# A nanobody against the helical face of a YdhG-like protein

An aspartate sat amid exposed hydrophobic side chains on a helix of the target, a bacterial YdhG-like domain-containing protein. The binder directed at this site was a 115-residue nanobody. All structures and binding outcomes here were computed, not measured.

Target sequence: MSSENKTQPTEADVIEFINQVENAQRREDALVLLDMFKDITGEQPVLWGSSIIGFGTYTYALASGKKQAFMRSGFSPRKQNLSVYVGAGMAEKPELMENLGKHKTSKACLYINKLADVDLAVLASIIKSDIAVMNLRYPE

Starting nanobody: QLQLVESGGGLVQAGGSMRLSCAASRNFRILYMGWHRQAPGKQRELVAKILRDYAIYADSVKGRFTISRDNTKNTVYLQMNSLKVEDTAVYYCAARLINEFGNYWGQGTQVTVSS

A model of the two together, with the target as the first chain:
């Protein structure tokens, strides 16, 4: 419960954040993902918490009935990988994952070591699928 | 130092087509190449850029313009179809190098679309 309350949008400069990523390949890849997400979502990036670059927002209800906001989609350049928040897109069109390239997944996230390991057109299709599902689920 | 040389501009009738080219002087570690334009009295705006093999377009040109890259010649192209008078601007080639802040810019080429 407390982690949901602590992951909030910030006024931080997203480019400055990316420039502080130590791994040079991950820093470069984050700039590519930034532009891809801006193009696909039509949203400006916002840094959420310490490391999540989000695009858009949606509101959900907790079991208590209290409403919370979160980013609609996004990614995080992590120490070990790029974490891409496309769970809904992967669930909607799992066949896209077969042609993506090297990756790992959880229910909520796609994990990529470097963008050179994946087909960017397929990755863009996964992001588009995720945004389409999220737009249907949360029209506001 | 990276130099970008545009070519292919000029006068074209509305509804017509034109192809711009931009050659980079060296094959540096380029993150992306692209095109921006500036109409009189307006700010420079993105037209298209290509990130490896992924292209991004301004909404105003989607479906009409196509960006492509020939890595063997360090050259990016902008194919402009169904041109409109509002496409009239100076078109600037841009490149961003890996680990550098900001873009390198070409000198610009004038595109004028007449009705």
């Amino acid at each position: 419960m407390s982690s949901e309350n602590k992951t909030q949008p910030t006024e931080a400069d997203v480019i400055e954040f990316i420039n502080q990523v130590e791994n040079a390949q991950r820093r470069e890849d984050a700039l590519v993902l930034l532009d891809m997400f801006k193009d696909i979502t039509g949203e400006q990036p916002v840094l959420w918490g310490s490391s999540i670059i989000g695009f858009g927002t949606y509101t959900y209800a907790l079991a208590s009935g209290k409403k919370q906001a979160f980013m609609r989609s996004g990614f995080s350049p992590r120490k070990q990988n790029l974490s891409v928040y496309v769970g809904a897109g992967m669930a909607e069109k799992p066949e896209l994952m077969e042609n993506l390239g090297k990756h790992k997944t959880s229910k909520a996230c796609l994990y990529i070591n470097k963008l050179a390991d994946v087909d960017l057109a397929v990755l863009a299709s996964i992001i588009k699928s995720d945004i389409a599902v999220m737009n249907l689920r949360y029209p506001e | 130092q990276l130099q970008l040389v545009e070519s292919g501009g000029g006068l074209v009738q509305a509804g017509g087509s034109m192809r711009l080219s931009c050659a980079a002087s060296r094959n540096f570690r380029i993150l992306y190449m692209g095109w921006h334009r500036q109409a009189p009295g307006k700010q420079r705006e993105l037209v298209a850029k290509i990130l490896r093999d992924y292209a991004i377009y301004a909404d105003s040109v989607k479906g009409r313009f196509t960006i492509s890259r020939d890595n063997t010649k360090n050259t990016v192209y902008l194919q402009m179809n169904s041109l409109k008078v509002e496409d009239t601007a100076v078109y600037y080639c841009a490149a961003r190098l890996i680990n550098e802040f900001g873009n390198y810019w070409g000198q610009g080429t004038q595109v004028t679309v007449s009705s």

That aspartate, target Asp35, formed a salt bridge with binder Lys49 (numbering is sequential along each chain, not by an antibody scheme). The nanobody's CDR2 also reached across to target Leu120 and Ala124, while CDR1 met target Leu31 and CDR3 lay against target Glu28. Each mutant was made from, and compared with, the working design, meaning the best one so far.

## The CDR1 margin and the CDR2 tip

The substitution p.Tyr32Phe was likely a setback. Binder Tyr32 in CDR1 had only grazed target Asp35, yet without its hydroxyl the nanobody could not be placed reliably. So faint a contact did not explain the loss.

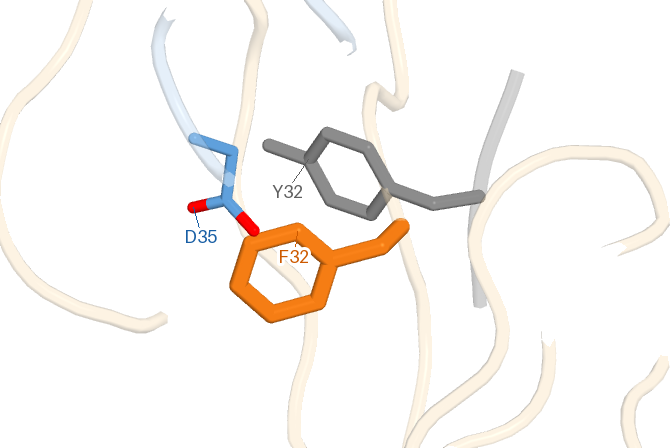
Binder p.Tyr32Phe beside target Asp35, with the old side chain gray, the new one orange and the target blue. Only one of the repeated predictions is pictured each time, with dashes for its possible hydrogen bonds; some don't hold up in repeat predictions, and the text doesn't count them.

The p.Tyr54Ile change hurt predicted binding. Binder Tyr54 had rested on target Met36, Leu120 and Ala124 and hydrogen-bonded to Asp39. The mutant had no dependable pose, perhaps because a short, branched side chain could not span that patch as a ring did.

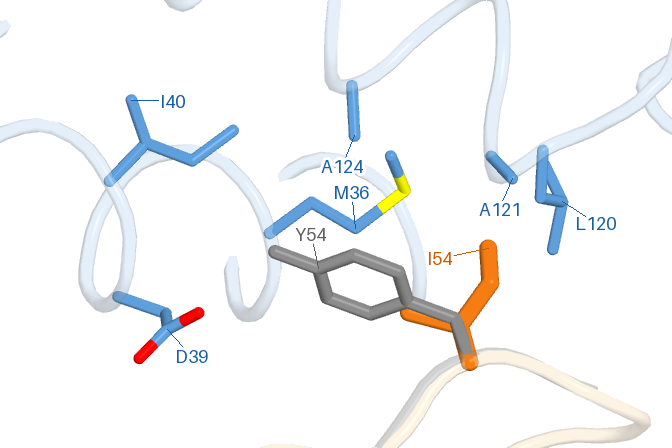
Binder p.Tyr54Ile, laid onto the earlier pose, among target Met36, Asp39, Leu120 and Ala124.

Put simply, p.Arg52Trp was expected to make the binder stick less tightly. Binder Arg52 had lain against target Leu120 and donated a hydrogen bond to the backbone of Leu115. No trustworthy complex emerged, and a rigid indole probably could not reproduce arginine's flexible, polar reach.

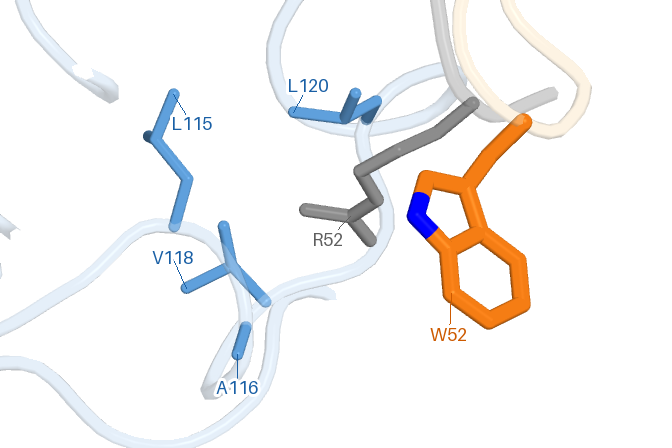
Binder p.Arg52Trp, overlaid on the earlier pose, near target Leu115 and Leu120.

The p.Arg52Phe variant lost predicted affinity. Its placement was also uncertain, and a phenyl ring had no donor to offer the backbone of target Leu115.

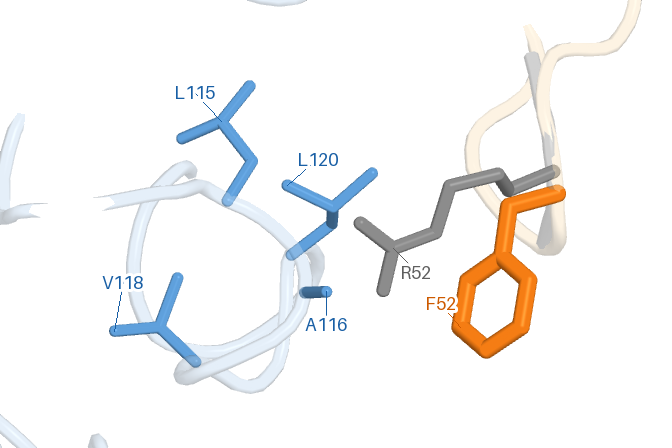
Binder p.Arg52Phe, overlaid on the earlier pose, near target Leu115 and Leu120.

## Along the helix from Glu28 to Asp35

The bottom line on p.Ile98Leu was that modelled binding was essentially unaffected. Either isomer at this CDR3 position touched only target Glu28. Binder Arg52 traded its bond to the target Leu115 backbone for a salt bridge with Asp29, with no evident net benefit, and Ile98 stayed.

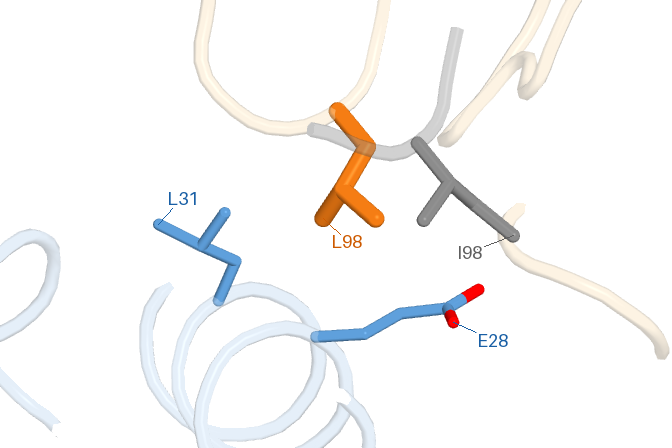
Binder p.Ile98Leu beside target Glu28 and Leu31.

Weaker binding was computed for p.Lys49Phe. It removed the positive charge paired with target Asp35, and no convincing pose remained. A nonpolar ring was presumably a poor neighbour for the carboxylate.

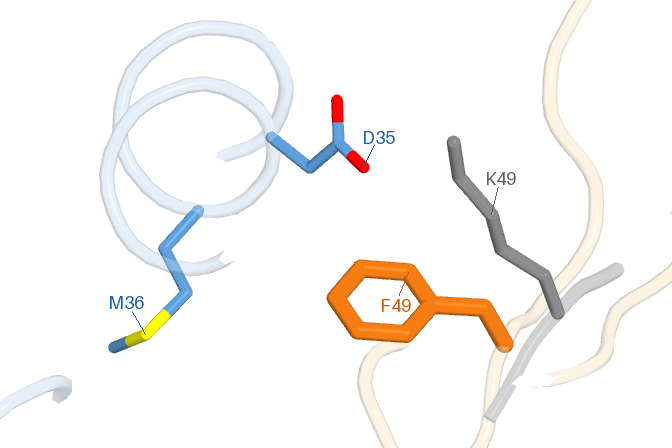
Binder p.Lys49Phe beside target Asp35 and Met36.

The substitution p.Ile98Phe was likely a large improvement. The ring kept the contact with target Glu28 and extended to target Leu31, plausibly burying hydrophobic surface that neither aliphatic residue had reached. Binder Arg52 again switched from target Leu115 to Asp29, but the neutral leucine mutant had done the same, so the ring was the better explanation. This mutant became the working design.

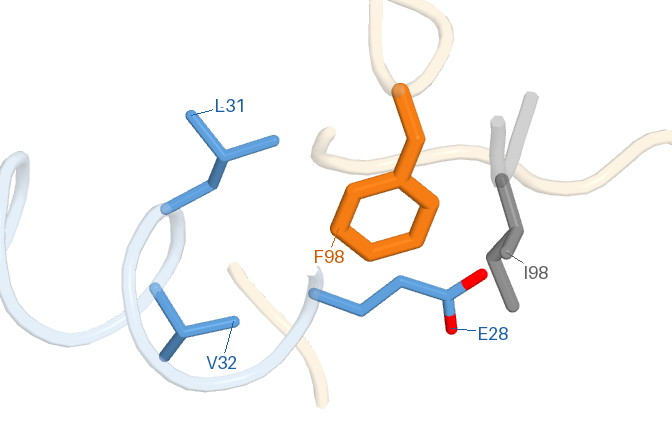
Binder p.Ile98Phe beside target Glu28, Leu31 and Val32.

## CDR2 between the helices

The p.Leu51Ile change was neutral for predicted binding and was not kept. Both side chains sat against target Val32 and Asp35. Binder Arg52 left target Asp29 for backbone hydrogen bonds with Leu115 and Val118, apparently an even exchange.

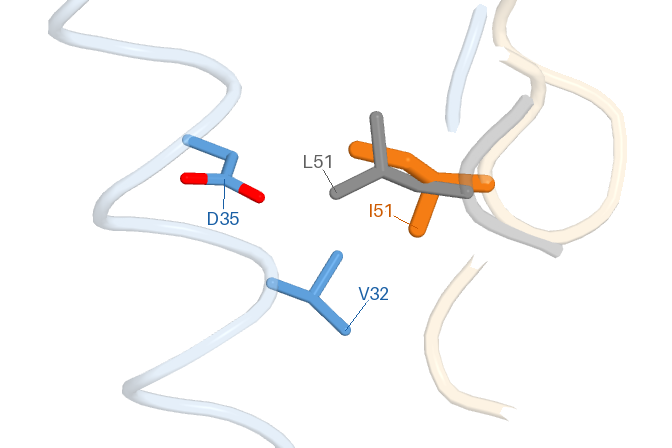
Binder p.Leu51Ile beside target Val32 and Asp35.

Put simply, p.Asp53Thr was predicted to make the binder stick far less tightly. Binder Asp53 had merely brushed target Leu120, so its contacts did not explain why the mutant found no settled position. Aspartate often stabilizes tight turns and may have shaped CDR2.

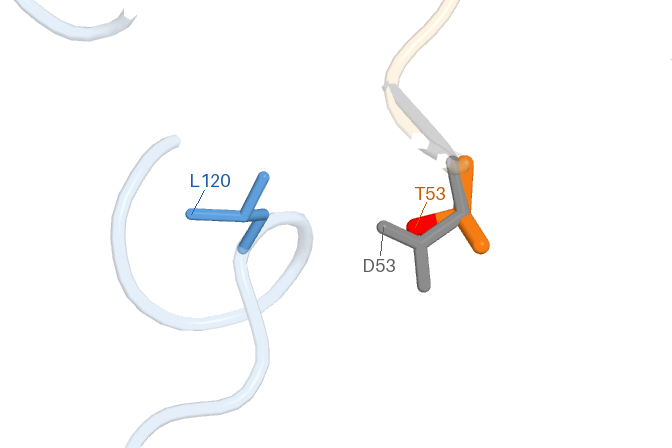
Binder p.Asp53Thr, laid onto the earlier pose, near target Leu120.

The p.Lys49Tyr variant lost much of its computed affinity and could not be positioned with confidence. The ring's hydroxyl seemed no substitute for a salt bridge with target Asp35.

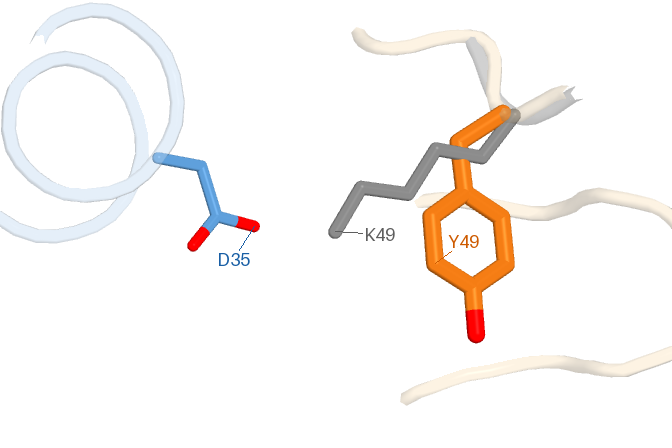
Binder p.Lys49Tyr, laid onto the earlier pose, beside target Asp35.

The bottom line on p.Tyr54Trp was improved predicted binding. The indole gave up the hydrogen bond to target Asp39 but lay against that residue, retained Met36, Leu120 and Ala124, and added Ile40 and Ala121. Broader hydrophobic coverage probably outweighed the lost bond.

Nearby, binder Lys49 gained a salt bridge with target Asp39, binder Tyr32 settled against target Asp35, and binder Arg52 returned from target Asp29 to the Leu115 backbone. Binder Leu31 lost touch with target Leu31. The working design now carried p.Tyr54Trp + p.Ile98Phe.

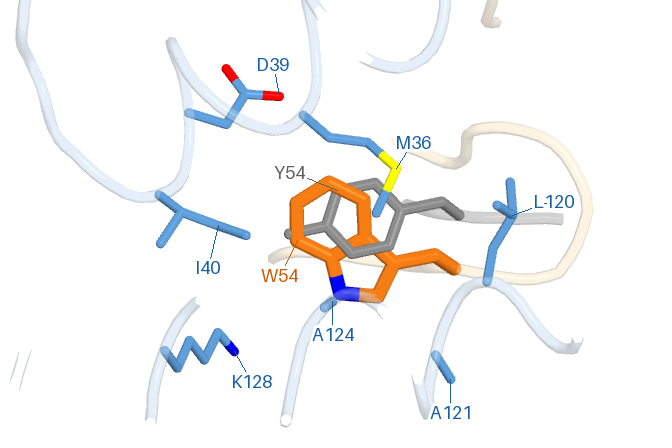
Binder p.Tyr54Trp among target Met36, Asp39, Ile40, Leu120, Ala121 and Ala124.

Far weaker binding was computed for p.Asp53Thr on this new background. Binder Asp53 now lay close to target Asp119, so removing its charge might have relieved a repulsion, but again no reliable complex resulted. This fitted a structural role for the aspartate, or poor tolerance of threonine's branching in the loop.

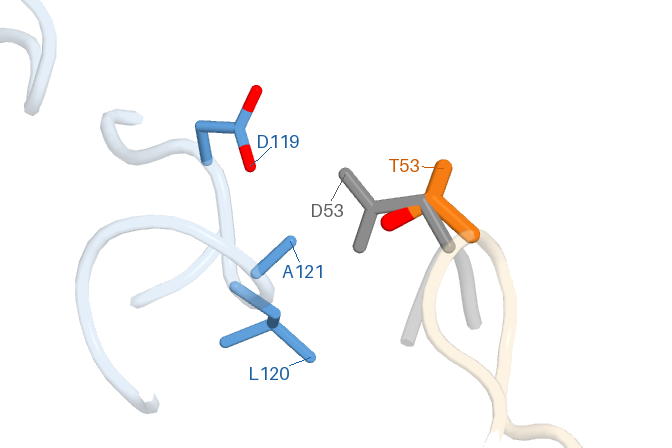
Binder p.Asp53Thr, overlaid on the earlier pose, near target Asp119, Leu120 and Ala121.

Put simply, p.Leu51Ile, tried again, made the modelled binder stick more tightly. Isoleucine kept target Asp35 but let go of Val32. Binder Leu31 shifted from target Val32 back to target Leu31, and binder Trp54 drew away from target Asp39.

These contacts did not clearly account for the gain. The same substitution had been neutral alongside Tyr54, so its value seemed to depend on Trp54. It joined the working design.

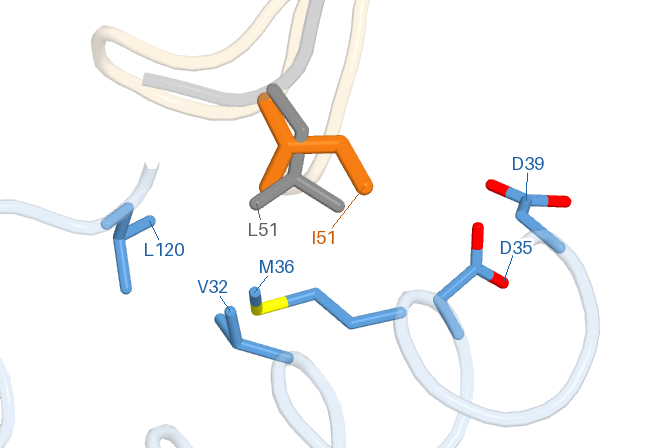
Binder p.Leu51Ile among target Val32, Asp35, Met36, Asp39 and Leu120.

## CDR3 and CDR1 around target Leu31

The p.Phe98Tyr variant lost predicted affinity. Binder Phe98 had by now covered target Glu28, Leu31 and Val32, whereas tyrosine missed Leu31. Binder Lys49 and Ile51 also disengaged from target Asp35, which paired with binder Arg96 instead. The added hydroxyl may have pushed the ring off its nonpolar seat.

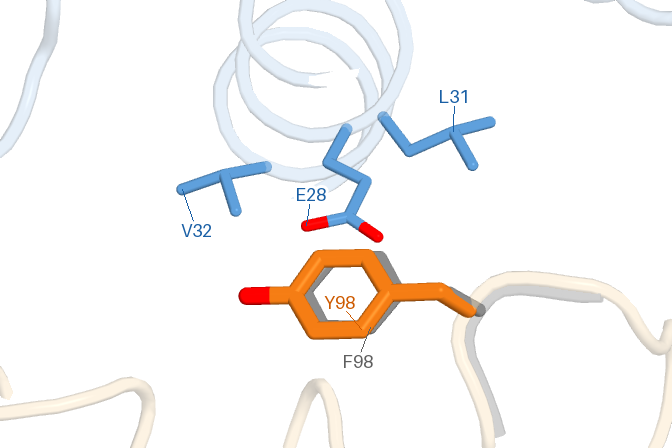
Binder p.Phe98Tyr beside target Glu28, Leu31 and Val32.

The bottom line on p.Leu31Ala was much poorer computed binding. The binder's leucine had rested on target Leu31 and Asp35, while alanine made no lasting contact. Binder Arg96 again replaced Lys49 at target Asp35, and target Val32 lost binder Phe98 while gaining Ile51. The truncation probably left a gap that unsettled its neighbours.

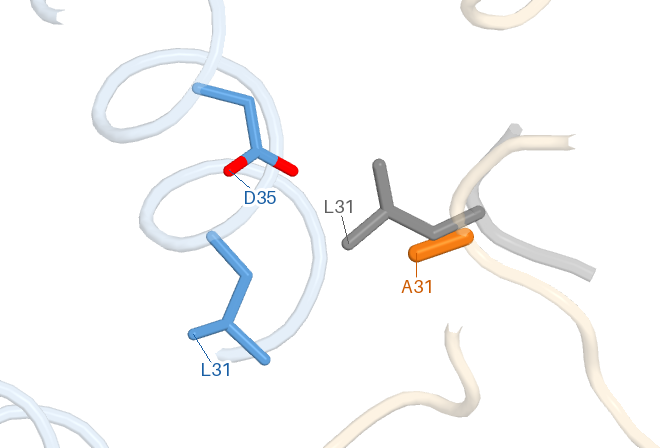
Binder p.Leu31Ala beside target Leu31 and Asp35.

Essentially unaltered binding was computed for p.Phe101Tyr, which was not carried forward. Binder Phe101 had touched target Ile15 and tyrosine held no consistent contact, suggesting that this interaction contributed little.

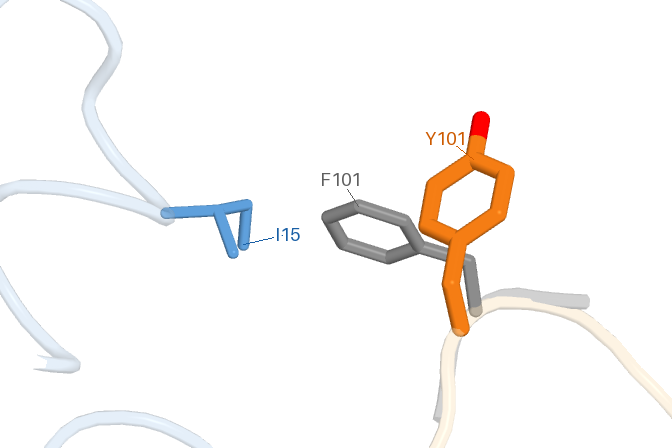
Binder p.Phe101Tyr near target Ile15.

The substitution p.Phe98Trp was likely a large setback. The indole kept target Glu28 and Leu31 but lost Val32, and binder Ile51 slid from target Asp35 to Val32. Together with the tyrosine result, this suggested room for a phenyl ring and little more.

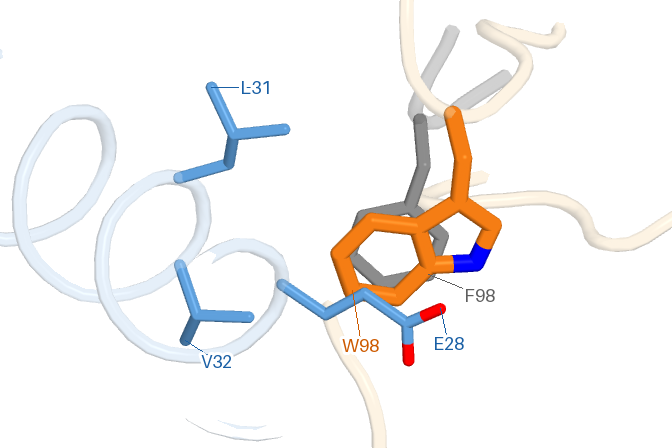
Binder p.Phe98Trp beside target Glu28, Leu31 and Val32.

## The target backbone at Leu115 and Val118

The p.Arg52Leu change badly hurt predicted binding. Leucine preserved the contact with target Leu120 and added Val32, but could not make arginine's hydrogen bonds to the backbone of Leu115 and Val118. Binder Leu31 also moved from target Leu31 to Val32. Extra nonpolar contact apparently did not repay the loss of the polar anchor.

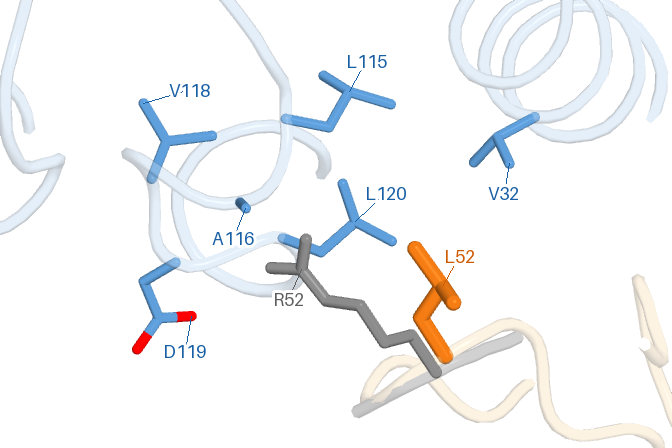
Binder p.Arg52Leu among target Val32, Leu115, Val118 and Leu120.

## The whole interface

The best design was p.Leu51Ile + p.Tyr54Trp + p.Ile98Phe. It was predicted to bind far better than the starting nanobody, although confidence in its modelled interface was only moderate.

Final nanobody: QLQLVESGGGLVQAGGSMRLSCAASRNFRILYMGWHRQAPGKQRELVAKIIRDWAIYADSVKGRFTISRDNTKNTVYLQMNSLKVEDTAVYYCAARLFNEFGNYWGQGTQVTVSS

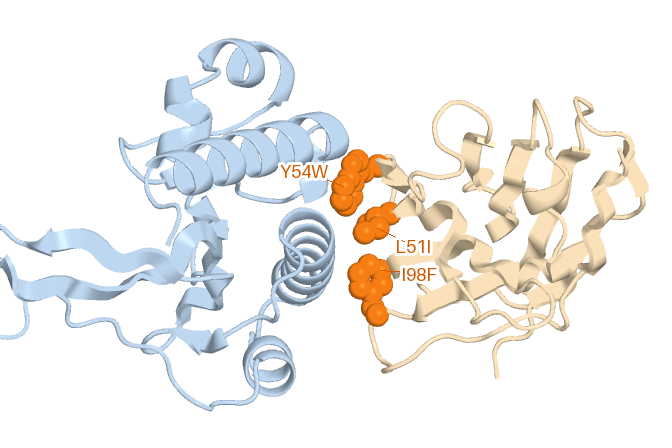
The final complex, with the target pale blue, the binder pale orange and the side chains that differ from the start as orange spheres.

The predictions favored two aromatic anchors of different sizes on the binder. Position 54 did best with tryptophan, spread over target Met36, Ile40, Leu120, Ala121 and Ala124. Position 98 did best with phenylalanine, against target Glu28, Leu31 and Val32. Aliphatic residues fared worse than these at both positions, as did tyrosine and tryptophan at 98. Along the same target helix, binder position 31 needed the bulk of leucine rather than alanine, and position 51 preferred isoleucine once Trp54 was present.

They also favored long, positively charged side chains on this acidic surface, with binder Lys49 facing target Asp35 and Asp39, and binder Arg52 bonding to the target backbone at Leu115 and Val118. The substitutions to avoid there were aromatic rings at either position and leucine at 52. Finally, the predictions favored keeping binder Tyr32 over phenylalanine and Asp53 over threonine, even though their contacts had made both look dispensable.